# Side-chain replacements in a minibinder against an addiction module antidote protein

The target was an addiction module antidote protein, modelled with this sequence: MKNLNRASVSHDDALVRELRTDPAFAAEYLQAAMEDTEEPAVLLIALRHVSEAYGMADVAKAAGIKRESLYRALSPKGNPTLKTLTAVLKAVGLRLAVAPGSSGQQPACA

The starting design was a 63-residue minibinder: QSEALLRAWFKALVRVARQKFPGLSDEEIGREAGRQFARSLPEAHRQYRRARGLPPNAEAEAQ

The two are predicted to dock like this:
Amino acid sequence: MKNLNRASVSHDDALVRELRTDPAFAAEYLQAAMEDTEEPAVLLIALRHVSEAYGMADVAKAAGIKRESLYRALSPKGNPTLKTLTAVLKAVGLRLAVAPGSSGQQPACA
Amino acid sequence: QSEALLRAWFKALVRVARQKFPGLSDEEIGREAGRQFARSLPEAHRQYRRARGLPPNAEAEAQ
């Protein structure tokens, strides 16, 4: 009876388990969070969930910071450096990419 | 914040389902993603549908 709280774990814990079992889901989850970003905190929390799925200690090591610092950087009030963000994405098997913005109209085609 | 994360979760399930089943219609993809969401976290799936004004997912409850 040592893990009774698992039956009442938060939505975050269930999400982390799903992220751990399906890397393609993790990539799509982050992309969806970035696309729906009227709130920067949404992206940071989503990246924290993915980092927890991969192993917070391992991700922090790959990013060159302490685990506590990574957790704080990926909190709703966090403001990670670009170096930290890029390193975290790489640690979870992803990279930053750019795409045309939705407000950028289609340029004249060649 | 937690509503936006639930939206991101469901959208990710939809996109994964499209990758796995490219021949399905949008409606069929939505049902597949809804089944996975309800299996993984039935309480969150119920909250998501309620927040969007959707009825409980009869397909996920049906066998």

All structures and binding outcomes here were computed, and none was measured.

The starting design sat on the target mainly through its first helix. Binder A4 and L5 met target V42, I45 and A46, while binder A8, W9, A12, L13 and V16 covered a surface around target F25 and Y29. Along the edge, binder R7, R15 and K20 formed salt bridges with target D36, E35 and D22, respectively. This design was the first reference, the running best against which each trial was compared. All replacements were in the binder.

## Trial 1. R7P and K11M

In helix 1, R7 had paired with target D36, and K11 had rested against target A32. Replacing them with proline and methionine was predicted to impair binding. The variant could not be placed reliably on the target. Proline removes the charge and tends to disrupt a helix, making it the likelier cause, though it was not tested alone.

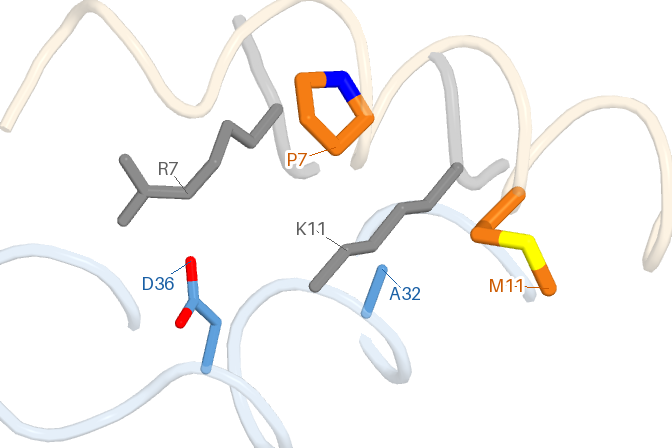
R7P and K11M laid onto the earlier pose near target A32 and D36, with old side chains gray, new ones orange and target residues blue. Throughout, dashed lines are the polar contacts of just the one model drawn; only those that persist from model to model count as bonds in the text.

## Trial 2. Q1M and W9R

The N-terminal Q1 had only grazed the target, whereas W9 in helix 1 lay against target A14, L15 and F25. With methionine and arginine there, computed binding was about the same, and the reference stayed. The pose shifted: M1 reached target H11, and R9 met target L15, F25 and Y29 while forming a salt bridge with target E18. These contacts may have offset the loss of the aromatic ring.

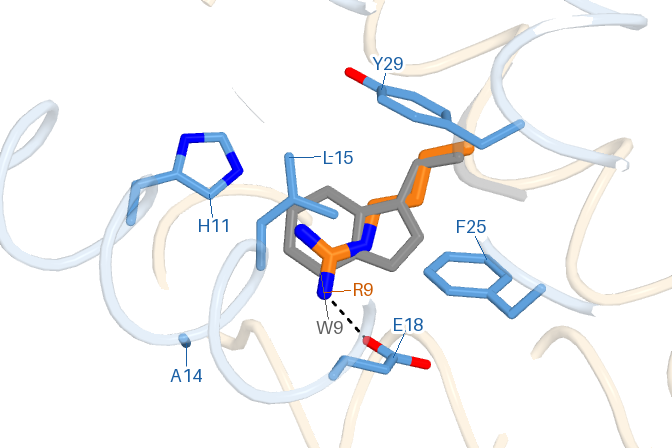
W9R among target H11, A14, L15, E18, F25 and Y29.

## Trial 3. A8V and Q36R

A8 in helix 1 had faced target Y29, A32 and A33, while Q36 in helix 2 had no lasting partner. The pair of replacements ranked better and became the reference. V8 kept alanine's neighbors and added target D36, and R36 formed salt bridges with target E18 and D22. Fuller nonpolar packing and a positive charge beside two acids could both have helped, but their shares were not separated.

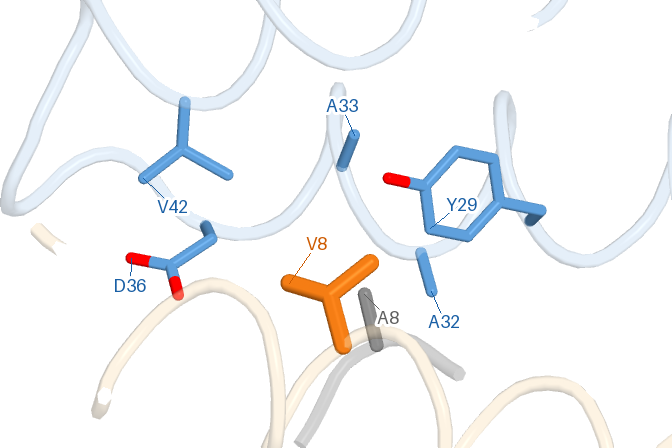
A8V beside target Y29, A32, A33, D36 and V42.

## Trial 4. A12L and K20I

Both sites lay in helix 1, A12 against target F25, E28 and Y29, and K20 paired with target D22. Computed binding went down sharply, and the variant was dropped. No dependable pose emerged. Leucine may have been too bulky where the helix lay close to the target, and isoleucine could not supply lysine's salt bridge.

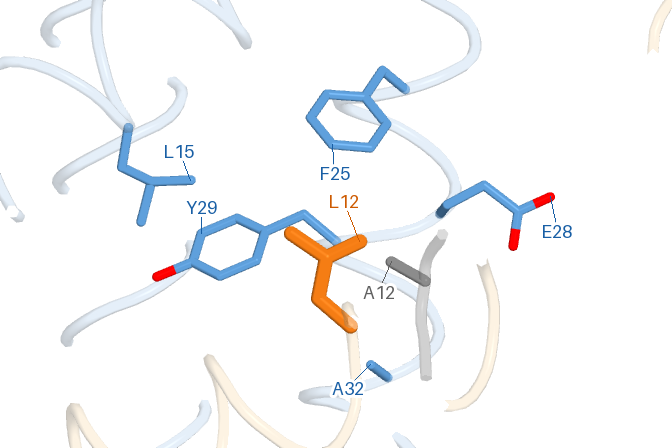
A12L with target L15, F25, E28, Y29 and A32.

## Trial 5. V8E and A12V

V8 had contacted target Y29, A32, A33 and D36, and A12, one turn along, had met target F25, E28 and Y29. The calculation strongly disfavored the variant and left its placement uncertain. Glutamate probably suited a largely nonpolar site beside an acid poorly. The branched valine may also have crowded the space that alanine occupied.

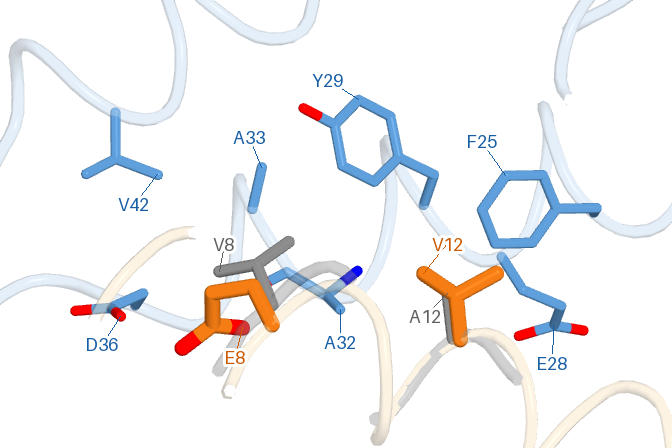
V8E and A12V laid onto the earlier pose near target F25, E28, Y29, A32, A33 and D36.

## Trial 6. W9S

Serine replaced the large W9, which had covered target A14, L15 and F25. This single replacement was predicted to improve binding and was carried forward. S9 only brushed target L15, F25 and Y29. Elsewhere, binder L41 gained contact with target L15, and binder A44 lost target H11. These contacts did not readily explain the gain, but tryptophan was evidently dispensable in this background.

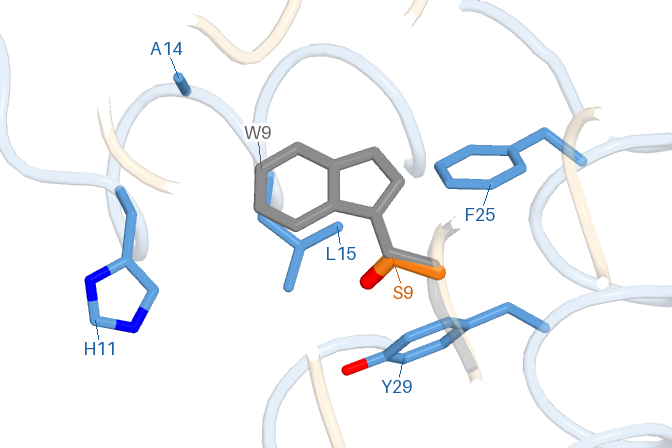
W9S near target H11, A14, L15, F25 and Y29.

## Trial 7. Q1M and L41D

In the reference, Q1 made a backbone hydrogen bond with target E39, and L41, in the loop after helix 2, leaned on target A14 and L15. The variant was superior by the score and took over as the reference. M1 lay against target H11 and L15, while D41 touched target A14 and hydrogen-bonded to target H11. A carboxylate is a good acceptor for histidine, which may have helped, although methionine's packing could also have contributed.

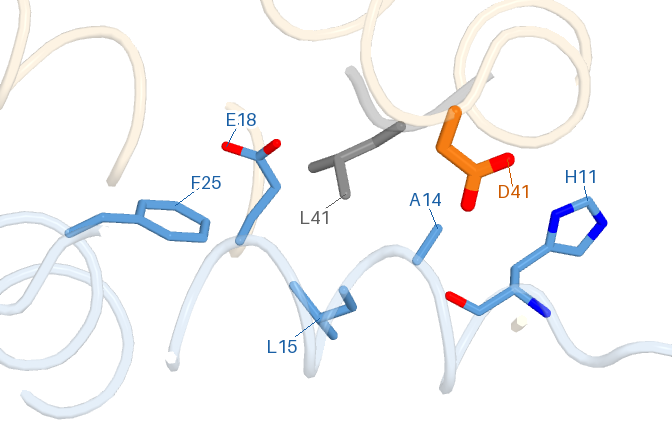
L41D with target H11, A14, L15, E18 and F25.

## Trial 8. S9W and K20R

S9 had little contact with the target, and K20, at the far end of helix 1, no longer held a steady partner. Computed binding went up, so both replacements were kept. W9 again covered target A14, L15 and F25, R20 paired with target D22, and binder S40 gained a hydrogen bond to target E18. Since removing tryptophan had been favored earlier, either arginine's salt bridge drove this gain or tryptophan's value depended on its surroundings.

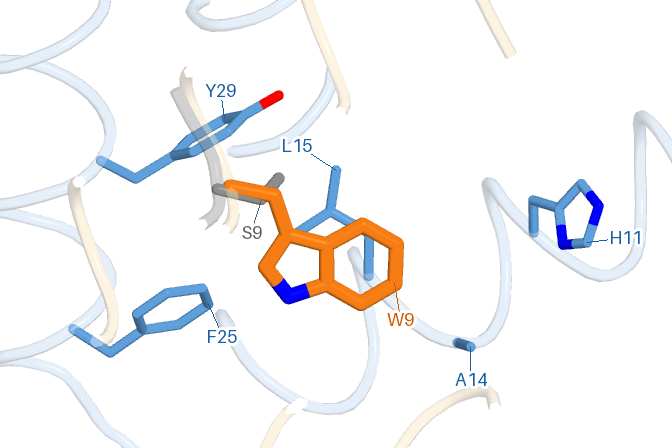
S9W facing target H11, A14, L15, F25 and Y29.

## Trial 9. W9Y

Tyrosine took the place of W9 over target A14, L15 and F25. The variant ranked worse, and tryptophan stayed. Y9 retained target L15 and F25 and hydrogen-bonded to target E18, but no longer reached target A14. Binder M1 and A44 also lost target D12 and H11, respectively. The added hydrogen bond apparently did not make up for the altered packing.

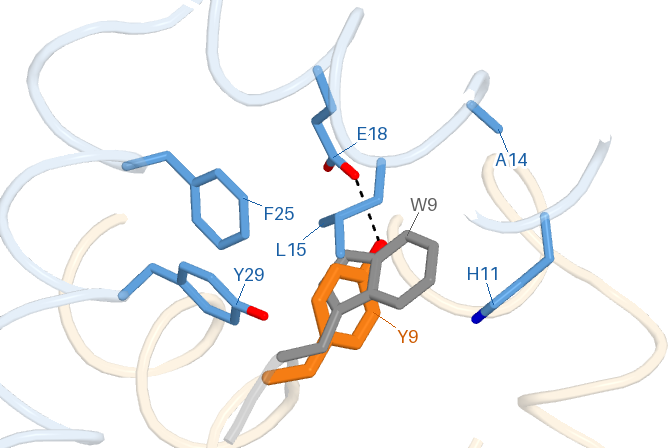
W9Y among target H11, A14, L15, E18, F25 and Y29.

## Trial 10. L5M

L5, early in helix 1, had rested on target I45 and H49. Methionine left predicted binding essentially unchanged, and the reference kept leucine. M5 still touched target I45, but met target V42 and A46 in place of H49. This patch seemed to accept either of two similarly sized hydrophobic side chains.

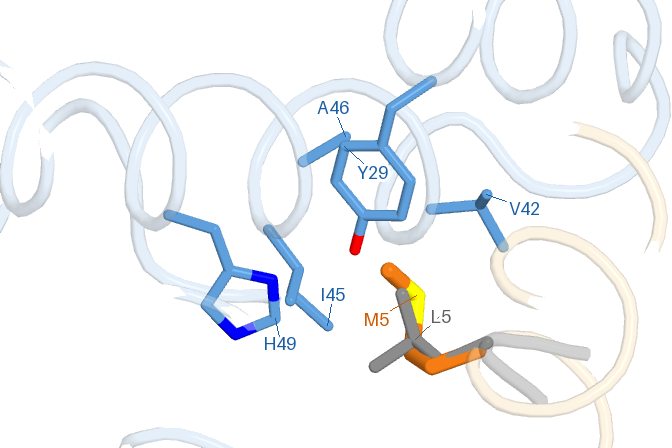
L5M beside target Y29, V42, I45, A46 and H49.

## Trial 11. R36E and D41N

R36 had bridged target E18 and D22, and D41 had hydrogen-bonded to target H11. The replacements were predicted to impair binding severely and were not kept. In a shifted pose, E36 sat near the like-charged target E18, N41 made only faint contact, and binder S40 lost its hydrogen bond. Charge repulsion was a plausible cause, possibly compounded by the loop's looser hold.

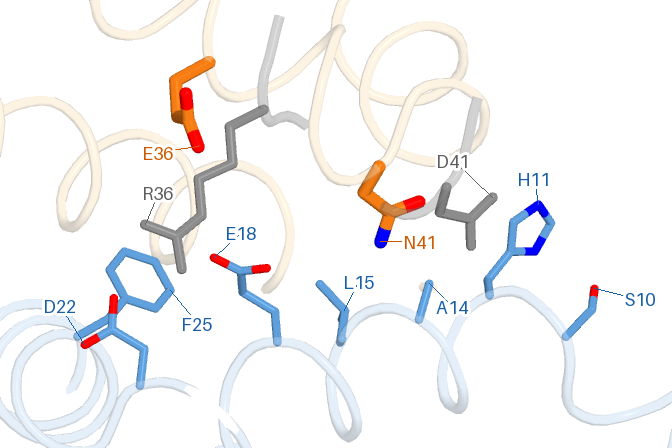
R36E and D41N with target H11, A14, L15, E18 and D22.

## Trial 12. K11W and A44Y

K11 in helix 1 had just skimmed target A32, and A44 in helix 3 had sat against target H11. With two large aromatics in their place, the design was inferior by the score and was set aside. W11 settled against target A32, but Y44 hardly reached target H11 and D12, and binder M1 lost the same histidine. Disturbed packing there may have outweighed the new contact.

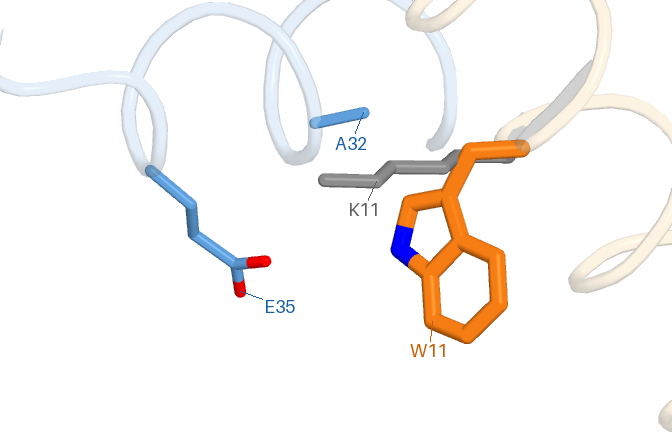
K11W next to target A32 and E35.

## Trial 13. V8K and W9F

V8 had nestled against target Y29, A32 and A33, and its neighbor W9 against target A14, L15 and F25. This variant ranked far worse than the reference. Its pose was too uncertain for contacts to be assigned. A long, charged lysine in valine's compact site was a likely problem, though the smaller ring at position 9 may have added to it.

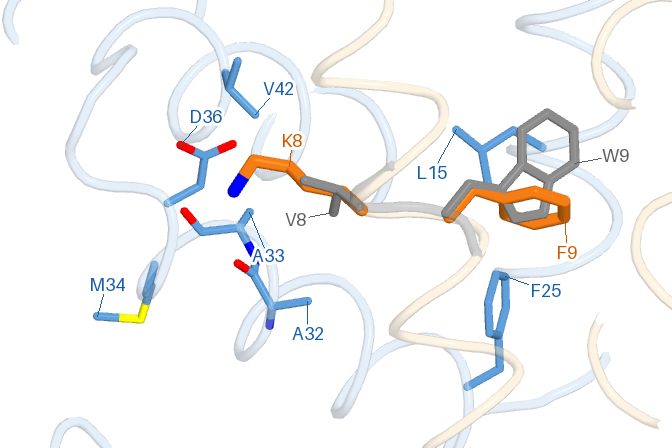
V8K and W9F laid onto the earlier pose near target L15, F25, A32, A33 and D36.

## Trial 14. S40N and D41N

S40, at the end of helix 2, had hydrogen-bonded to target E18, and D41 to target H11. Two asparagines were strongly disfavored by the calculation. Yet N40 kept its hydrogen bond, N41 bonded to the backbone of target H11, and the only loss elsewhere was binder M1's contact with target D12. Such modest changes did not explain the size of the drop. Losing the charge at position 41, as in trial 11, may have mattered.

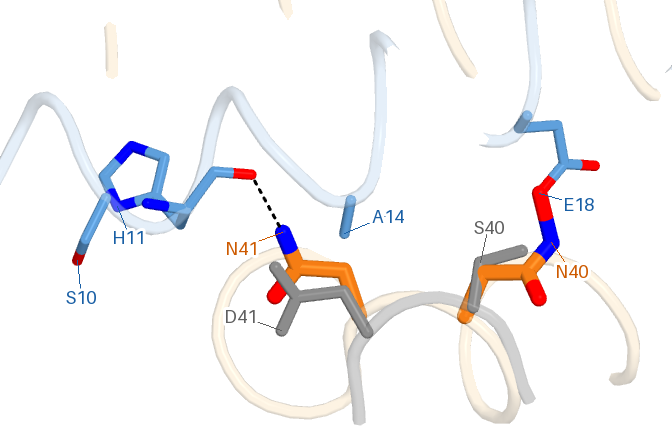
S40N and D41N beside target S10, H11, A14 and E18.

## Trial 15. V8N and Q19N

V8 had occupied the site at target Y29, A32 and A33, while Q19, late in helix 1, had hydrogen-bonded to target E28. Computed binding fell steeply, and the reference stood. No trustworthy placement was found. Asparagine is close to valine in size, so polarity may have been the difficulty at position 8. At position 19, the shorter amide might have fallen short of its partner.

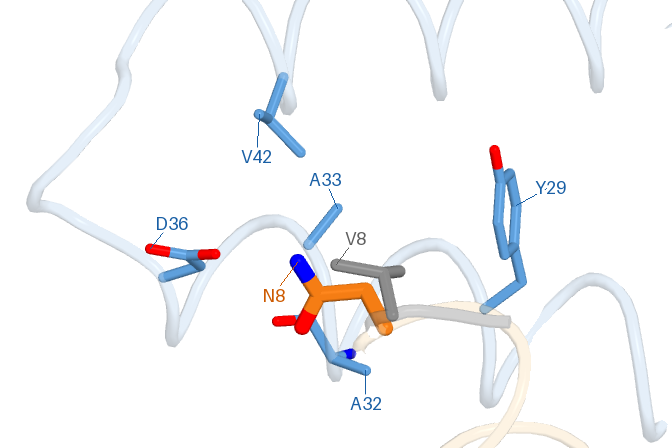
V8N laid onto the earlier pose near target Y29, A32, A33, D36 and V42.

## Trial 16. L5K and R7A

L5 had lain against target I45 and H49, and R7 had paired with target D36. The result was far inferior by the score and was not kept. The binder shifted, with K5 forming a salt bridge to target D12 and A7 finding no stable partner. The new ion pair apparently could not repay the loss of both a hydrophobic contact and the original salt bridge.

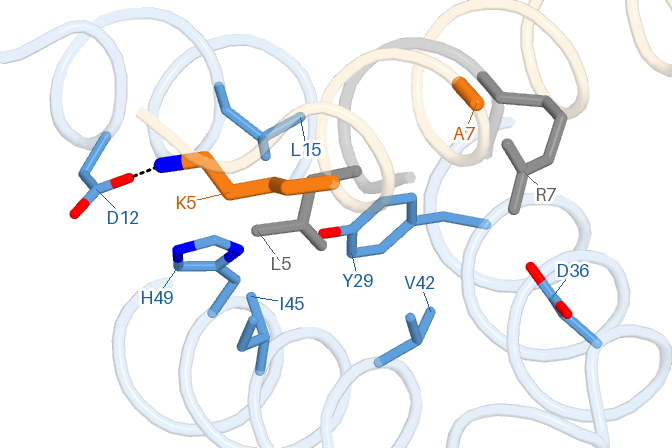
L5K and R7A with target D12, D36, V42, I45 and H49.

## The final design

The best design overall was the reference from trial 8: MSEALLRVWFKALVRVARQRFPGLSDEEIGREAGRRFARSDPEAHRQYRRARGLPPNAEAEAQ

It carried Q1M, A8V, K20R, Q36R and L41D, with tryptophan back at position 9. It ranked far better than the start in predicted binding, and its interface was modelled with confidence.

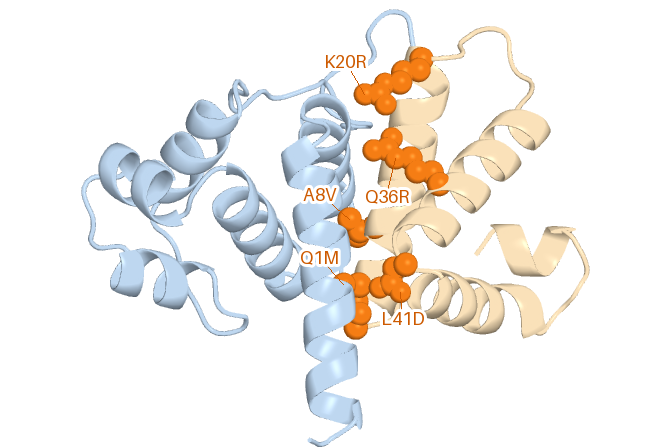
The whole final complex, with the target pale blue, the binder pale orange and side chains that differ from the start as orange spheres.

## What this target wants from a binder

The predictions favored a helix with a nonpolar face against target F25, Y29, A32 and A33. That meant a compact valine at binder position 8 and a small alanine at 12, supported by L13 and V16. Leucine or methionine served at position 5. Position 9 was less clear-cut: tryptophan outranked tyrosine in the final background, but serine outranked tryptophan in an earlier one.

Around this face, the favored design met the target's acids with arginines: binder R7 with target D36, binder R15 with target E35, binder R20 with target D22, and binder R36 with target E18 and D22. Binder Q19 and S40 added hydrogen bonds, while binder M1, D41, E43 and A44 gathered around target H11.

The calculation disfavored variants with charged or polar residues at binder position 8, larger ones at 12, lysine at 5, proline or alanine at 7, glutamate at 36, asparagine at 41, or aromatics at 11 and 44. All came from paired replacements, so individual blame remained an inference, best supported at positions 8, 12 and 41, where large predicted losses recurred with different partners.